# Designing a minibinder for a Sphingopyxis thioesterase domain

The target is a thioesterase domain-containing protein from an unclassified Sphingopyxis.

Target sequence: MTSRPEMLNRVTPWSGALALEFLTISSDCAVMRLPWRDDLAAFEDAMLLASGAIATLIDQACGMAVMARFDRQVVISTLNLKIDHVRPAATASSVTVEARCYHMTRNIAFVRADVWDTDPGALVAAAQGSFAFRRHPSP

Starting binder sequence: MNKYKVLFIDEDGRIELLQRFELKKKLHPALFVTPDGYVLLVPDDEPFEEGMTVDIDEVYSYFN

Computed backbone of the complex, before any changes:
Amino acid sequence: MTSRPEMLNRVTPWSGALALEFLTISSDCAVMRLPWRDDLAAFEDAMLLASGAIATLIDQACGMAVMARFDRQVVISTLNLKIDHVRPAATASSVTVEARCYHMTRNIAFVRADVWDTDPGALVAAAQGSFAFRRHPSP
Amino acid sequence: MNKYKVLFIDEDGRIELLQRFELKKKLHPALFVTPDGYVLLVPDDEPFEEGMTVDIDEVYSYFN
Repeated sequence: MTSRPEMLNRVTPWSGALALEFLTISSDCAVMRLPWRDDLAAFEDAMLLASGAIATLIDQACGMAVMARFDRQVVISTLNLKIDHVRPAATASSVTVEARCYHMTRNIAFVRADVWDTDPGALVAAAQGSFAFRRHPSP
Repeated sequence: MNKYKVLFIDEDGRIELLQRFELKKKLHPALFVTPDGYVLLVPDDEPFEEGMTVDIDEVYSYFN
């Protein structure tokens, strides 16, 4: 049917196989890591693949940060996510994201995320965005 | 430790296991709607498995 619309340009074709690591999840924050992958670095368009993987990392971490605000099951969807790709991650380095849900309205959660490789003070990427949510009614 | 699995569900309802993980923190099930499809986070013992095909409307009903 379609080869591209369901994937959007910012999402890697390998989104289901990134092996993201869940480091911590707190009441409004999620810290996750994308391990270095030698197999991705060997491709000619490794920068595009790396950008897609970072975008996936950010989206999942932000979603987890939103989920963490709830004490019941929830449906969450991305409304928007703006990512500033500040610099390429260092070769042979894992990247870490820290995502925080910093504000919620009745139906929308607002998130911010920072991505780094070795030094939290030296960003690889930064993002902000919003997510819609719907929680299961409480008994 | 609490055991969880993360599942990707494509537009045709096909399930792919993304990963399993354990956390001390208790998490509640969540359905994430993403540009690529759906990501379902559930306890590891839920009956969603790699290779299954599901109706996404039925998955939504699980959360309603």

Every structure and every effect on binding described here is a computed prediction, presumably a sensible guess but never a measurement.

## The loops and the central strands

The binder's His28 lies against target Asp71 and Arg72 and hydrogen-bonds to the Asp71 backbone, while its terminal Asn64 hydrogen-bonds to target Arg134 and His136. What does His28→Lys/Asn64→Asp do?

The modelled interface deteriorates, so the starting design remains the parent, the best design so far and the basis for the next. Lys28 keeps both neighbours without the hydrogen bond, and Asp64 only grazes its former partners. This design alone cannot show which mutation is responsible.

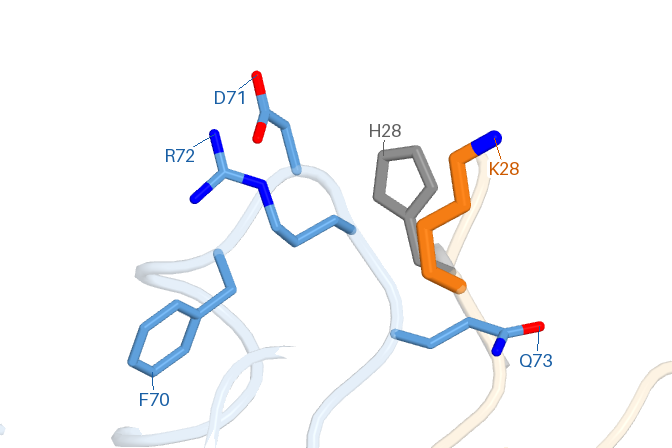
His28→Lys, with the old side chain in gray, the new one in orange, and target Phe70, Asp71, Arg72 and Gln73 in blue. Only one of the repeated predictions is pictured each time, with dashes for its possible hydrogen bonds; a bond that most other predictions lack is treated as absent in the text.

Phe32, on the binder's third strand, rests against target Gly63, Met64, Met67 and Ile76. How does Phe32→Met fare?

The modelled interface deteriorates sharply. Met32 keeps target Ile76 and reaches Phe131, but leaves the helix bearing the other three residues. Binder Leu27, Val33 and Tyr62 also lose contacts, although Phe63 gains target His136. In this parent, the ring may help seat the surrounding residues.

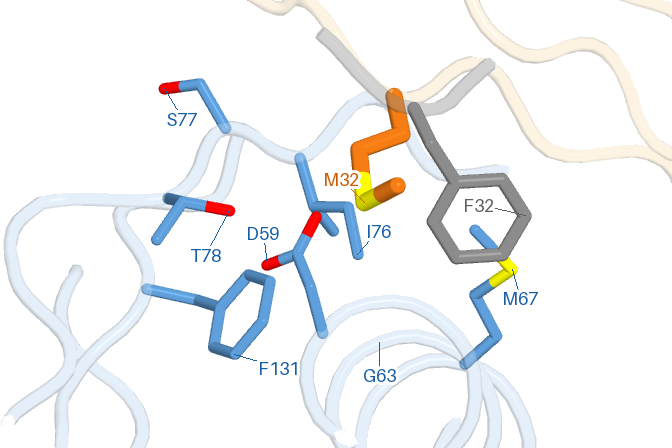
Phe32→Met among target Gly63, Met67, Ile76 and Phe131.

What if Phe32→Val/Asn64→Asp replaces both that ring and the terminal residue bonded to target Arg134 and His136?

Again there is a large deterioration in the modelled interface. Val32 touches only target Ile76, and Asp64 merely brushes target Gln73. Valine is probably too short to span the gap to the helix, though the lost terminal hydrogen bonds may also contribute.

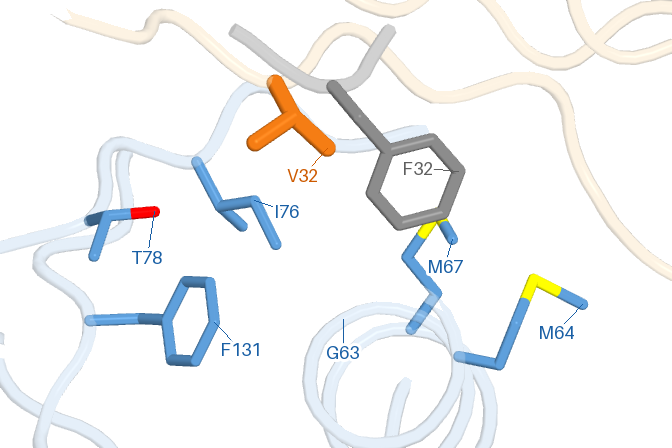
Phe32→Val with target Gly63, Met64, Met67 and Ile76.

Leu27, in a binder loop, contacts target Ile25 and Met67, and Leu41, on the fourth strand, contacts target Met64. What follows from Leu27→Gln/Leu41→Lys?

The modelled interface deteriorates severely, and the binder can no longer be placed reliably, so there are no new contacts to read. A plausible cause is that polar and charged side chains are poor partners for this greasy patch, but neither mutation is tested separately.

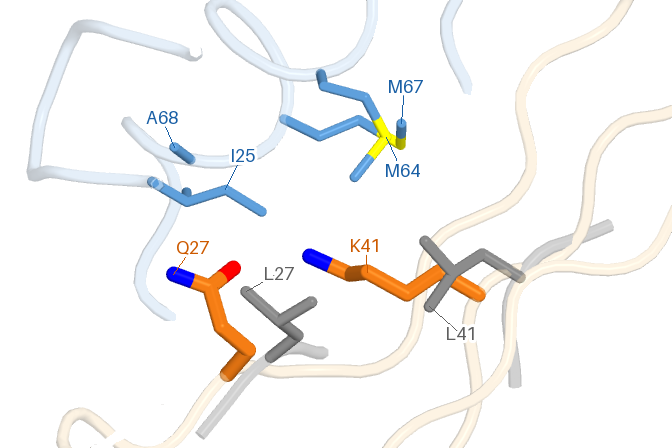
Leu27→Gln/Leu41→Lys beside target Ile25, Met64, Met67 and Ala68.

Glu16, on the binder's second strand, makes only glancing contact with target Gly16. Does reversing its charge with Glu16→Lys matter?

The modelled interface is essentially unchanged, and the mutation is not kept. Lys16 forms a hydrogen bond to the backbone of target Ser15. Such a bond at the edge of an interface may add little, since water can serve the same groups.

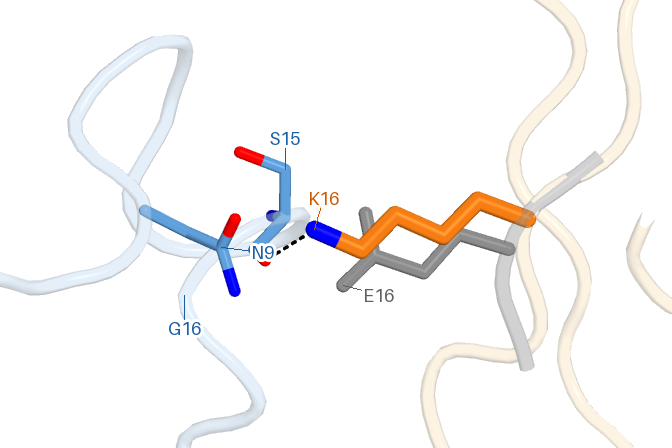
Glu16→Lys near target Asn9, Ser15 and Gly16.

What happens when Phe32→Lys puts a charge where the binder's ring meets target Gly63, Met64, Met67 and Ile76?

The modelled interface deteriorates. Lys32 forms a salt bridge with target Asp59 and still touches Ile76, but the ring's other contacts vanish, as does the one between binder Leu27 and target Met67. The charge pair may partly repay the lost packing, which would explain why the setback is smaller than with methionine.

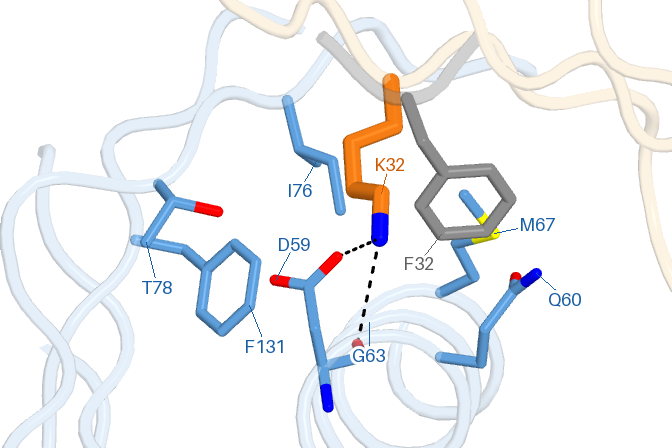
Phe32→Lys with target Asp59, Gln60, Met67 and Ile76.

How does His28→Lys behave by itself, replacing the histidine that sits against target Asp71 and Arg72 and bonds to the Asp71 backbone?

The modelled interface deteriorates greatly, more than when Asn64→Asp accompanies it. Lys28 keeps both neighbours but not the hydrogen bond. Farther away, binder Phe32 loses target Met67, and binder Leu23 replaces Gln19 against target Phe22. A flexible, positive side chain may sit poorly beside target Arg72, though the contacts do not explain why the double mutation is milder.

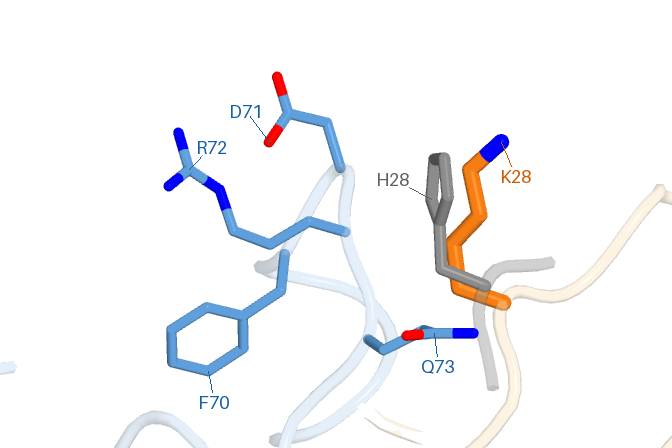
His28→Lys beside the target loop from Phe70 to Gln73.

## The second strand and the flanks of the interface

Binder Gln19 hydrogen-bonds to the backbone of target Leu20 and leans on Phe22, while binder Asp36 just skims target Thr12. What is the effect of Gln19→Asn/Asp36→Asn?

This pair makes the modelled interface deteriorate. Asn19 preserves both interactions, Asn36 meets target Pro13, and binder Leu41 gains target Met67. The contacts offer no clear explanation for the decline.

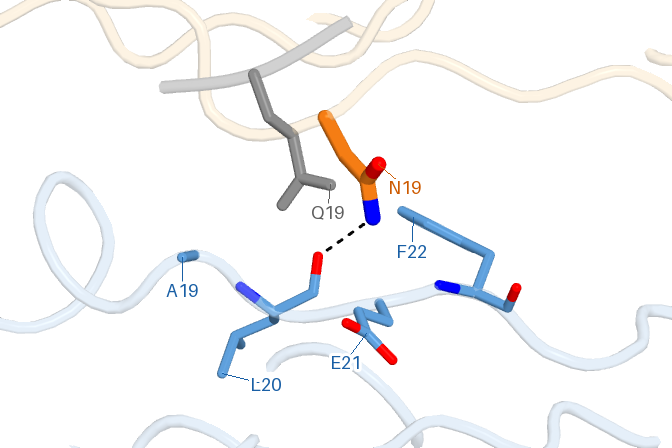
Gln19→Asn alongside target Ala19, Leu20, Glu21 and Phe22.

And if Gln19→Val puts a small hydrophobic side chain at that position, facing target Leu20 and Phe22?

The modelled interface deteriorates here too. Val19 scarcely reaches either residue, and its side chain cannot form a hydrogen bond. In this setting, it seems that nothing makes up for the glutamine's interactions.

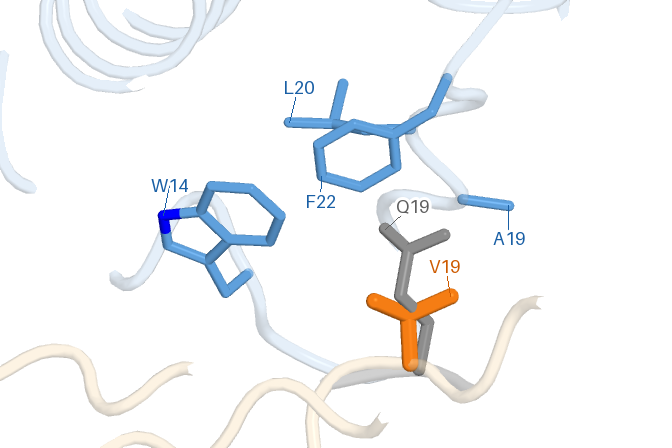
Gln19→Val with target Trp14, Ala19, Leu20 and Phe22.

Binder Val33 pairs its backbone with target Ile76 and touches Ser77. Phe63, on the binder's helix, covers target Gln73, Val74 and Val75. What comes of Val33→Arg/Phe63→Thr?

The modelled interface deteriorates drastically, leaving no dependable binding arrangement. A bulky charge may disturb the strand pairing, and threonine probably covers less of the target strand than a ring does. Either or both could be to blame.

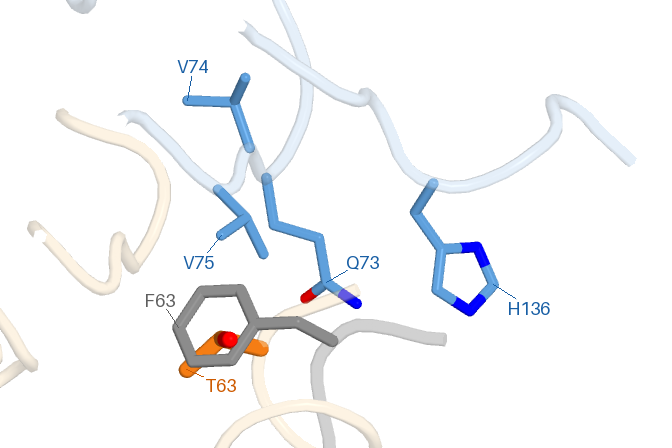
Phe63→Thr overlaid on the parent's pose, with target Gln73, Val74, Val75 and His136.

Binder His28 offers target Asp71 and Arg72 a ring, and the Asp71 backbone a hydrogen bond. What does His28→Phe do?

The modelled interface improves, and this design becomes the parent. Phe28 lies against the same two residues with no hydrogen bond, so that bond is dispensable. Since lysine also contacts both and fares badly, the likely preference is for a flat, uncharged ring, which can suit a neighbouring arginine.

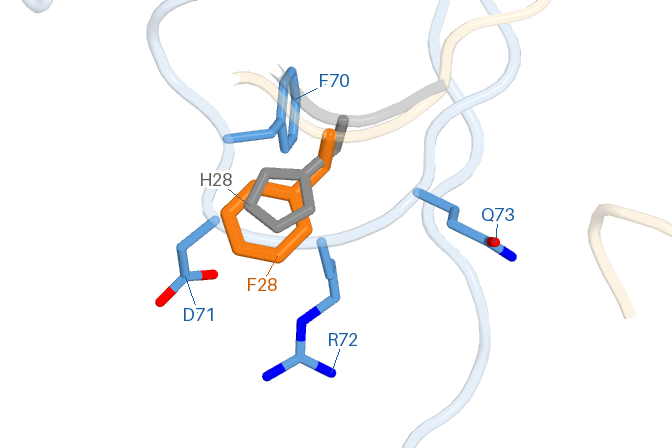
His28→Phe beside target Phe70, Asp71, Arg72 and Gln73.

With Phe28 in place, binder Gln19 still bonds to target Leu20 and touches Phe22. How does Gln19→Val fare in this parent?

The modelled interface deteriorates steeply. Val19 retains only a faint contact with target Leu20. Binder Tyr62 loses its hydrogen bond to target Gln73, and Phe63 loses target Val74. New contacts from binder Glu16 to target Ser15 and from Leu41 to target Met67 apparently fail to compensate.

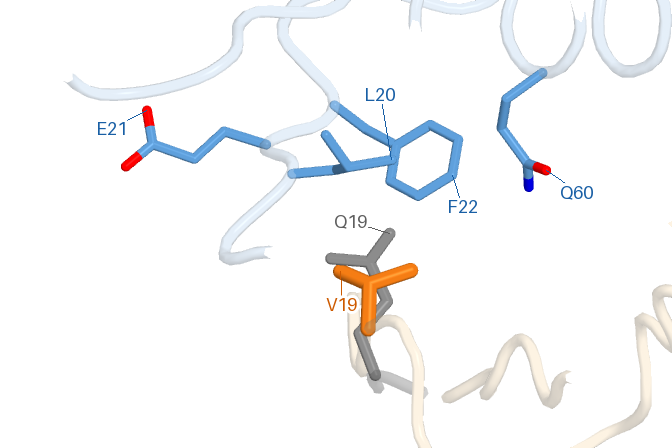
Gln19→Val near target Leu20, Glu21, Phe22 and Gln60.

Farther along the same strand, binder Leu23 rests on target Ile25. What happens when both positions change, in Gln19→Val/Leu23→Ser?

The modelled interface improves, and both mutations join Phe28 in the new parent. Val19 still hardly touches target Leu20, and Ser23 has no consistent partner. The gains lie elsewhere: binder Phe8 meets target Trp14, and Val33 adds a backbone hydrogen bond with target Thr78.

Only Leu23→Ser separates this design from the previous one, so it accounts for the reversal when Val19 is present. Trimming the strand's side chains may let the binder settle differently and extend its backbone pairing.

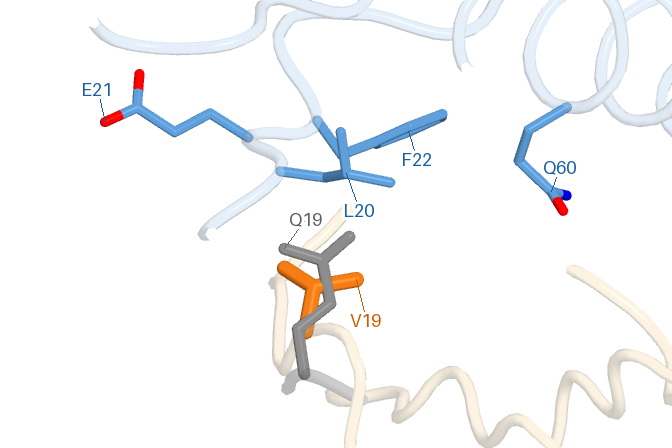
Gln19→Val in the design that also carries Leu23→Ser, with target Leu20, Glu21, Phe22 and Gln60.

## The third strand and its neighbours

In this parent, binder Phe32 still contacts target Gly63, Met64, Met67 and Ile76, and binder Phe63 contacts target Gln73 and Val75. What results from Phe32→Tyr/Phe63→Asn?

The modelled interface deteriorates so far that the binder's position becomes uncertain. Tyrosine may bury a hydroxyl without a partner, while asparagine would remove hydrophobic cover from target Val75. The two effects cannot be separated.

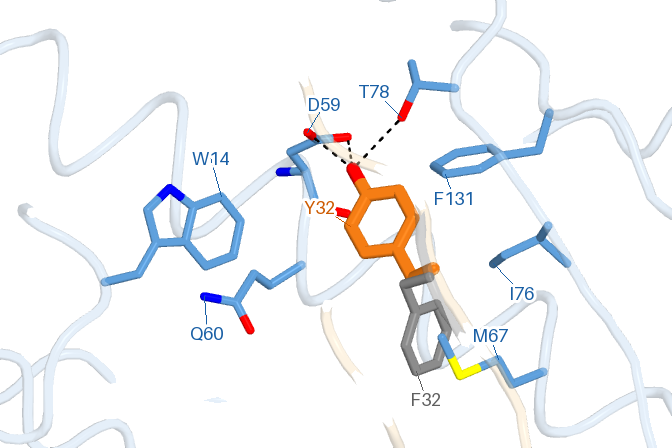
Phe32→Tyr among target Asp59, Gln60, Met67, Ile76 and Phe131.

Binder Phe28 lies against target Asp71 and Arg72, and Val33 pairs with the backbone of target Ile76 and Thr78 while touching Ser77. What about Phe28→Gln/Val33→Leu?

The result is a large deterioration of the modelled interface, with no trustworthy placement. Losing the ring at position 28 is one likely cost. Leucine also favors strand geometry less than valine does, so it could weaken the pairing even though its backbone groups are the same.

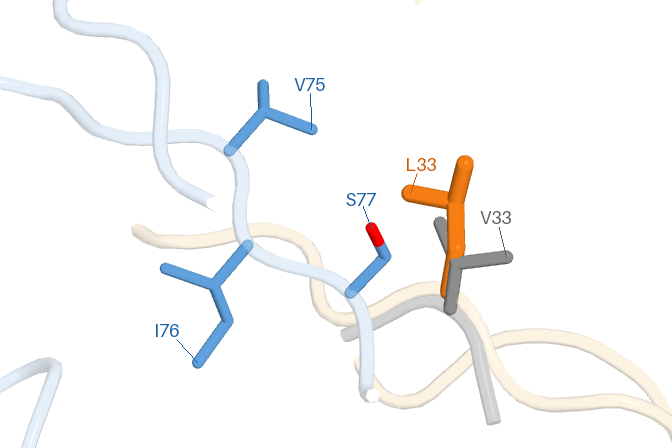
Val33→Leu next to target Val75, Ile76 and Ser77.

Pro35, in a binder loop, lightly brushes target Asp59 and Thr78, while Phe63 covers target Gln73 and Val75. How does Pro35→Met/Phe63→Tyr turn out?

The modelled interface deteriorates heavily, and the binder shifts on the target. Met35 finds no lasting contact, and Tyr63 makes a backbone hydrogen bond to target Gln73 in place of the earlier packing. Contacts with target Trp14 and Gly16 are lost too. A loop freed from proline's constraint, an added hydroxyl, or both could drive the shift.

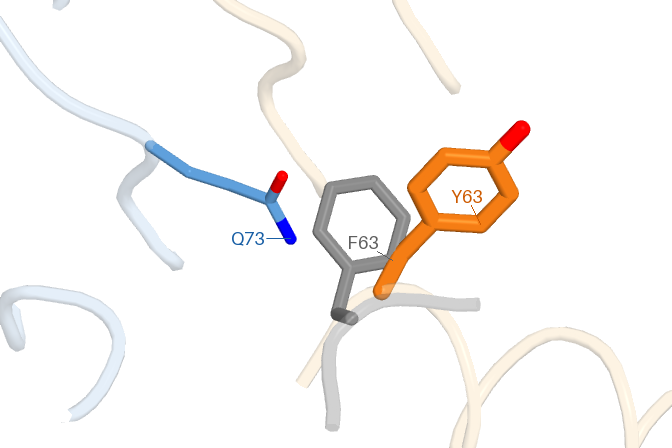
Phe63→Tyr beside target Gln73, with the parent overlaid on the new pose.

Asp10, on the binder's first strand, has no regular target partner, whereas Phe32 spans target Gly63, Met64, Met67 and Ile76. What does Asp10→Glu/Phe32→Met do?

The modelled interface improves, and both mutations are kept. Met32 contacts target Asp59, Gln60, Ile76 and Phe131, while Glu10 grazes target Ser15 and Gly16. Binder Phe8 and Leu18 move from target Trp14 to Gly16 and Ala17 respectively, and binder Glu16 trades its hydrogen bond to target Gly16 for contact with Ala17.

In the starting design, methionine here is harmful and does not engage target Asp59 or Gln60. Its fit probably depends on how the binder is seated, which could reflect Glu10, the inherited mutations or both.

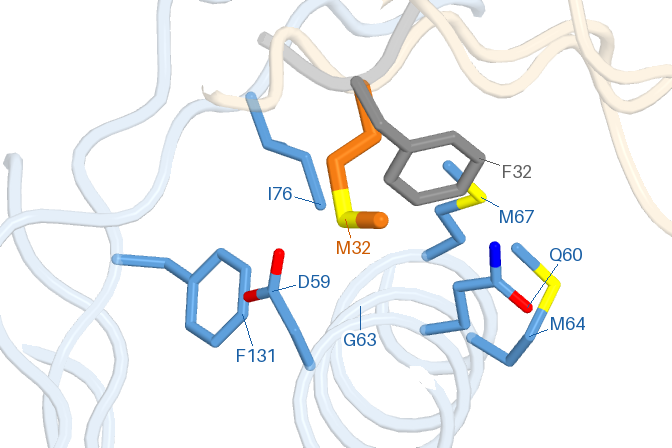
Phe32→Met among target Asp59, Gln60, Met67, Ile76 and Phe131.

## The interface as a whole

The best design carries Asp10→Glu/Gln19→Val/Leu23→Ser/His28→Phe/Phe32→Met. Its modelled interface is greatly improved over the start and is predicted with confidence.

Final binder sequence: MNKYKVLFIEEDGRIELLVRFESKKKLFPALMVTPDGYVLLVPDDEPFEEGMTVDIDEVYSYFN

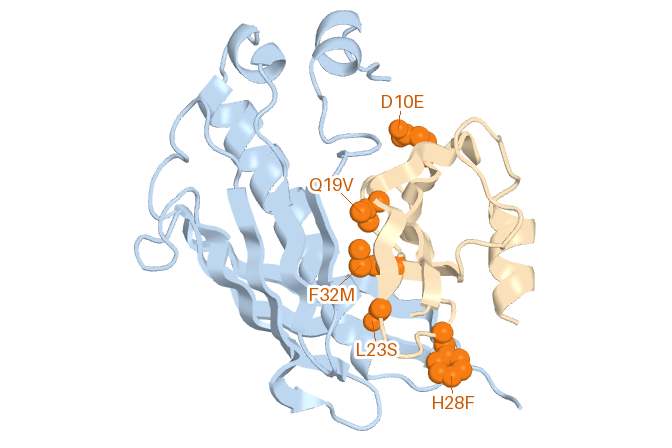
The final complex, with the target in pale blue, the binder in pale orange and the side chains that differ from the start as orange spheres.

The predictions favor a binder whose Pro29, Leu31 and Val33 pair backbone to backbone with target Val74 and Ile76. Around this pairing they favor phenylalanine at position 28, against target Asp71 and Arg72, and at position 63, over target Gln73 and Val75. Hydrophobic residues cover the target helix: in the final model, binder Val6 meets Met64, Ala30 and Leu41 meet Met67, and Leu27 meets Ala68.

Binder position 32 appears to need a sizeable nonpolar side chain, phenylalanine or methionine according to the surrounding sequence. Val19, which ends up against target Leu20, Phe22 and Leu23, is favored only alongside the small Ser23.

The predictions argue against lysine at binder positions 28 and 32, and against Gln19→Val alone. They also disfavor polar replacements for Leu27 and Leu41 and the changes tried at Val33 and Phe63, although that evidence comes only from paired mutations. Overall, they favor intact strand pairing and well-fitted nonpolar side chains over an extra side-chain hydrogen bond or salt bridge.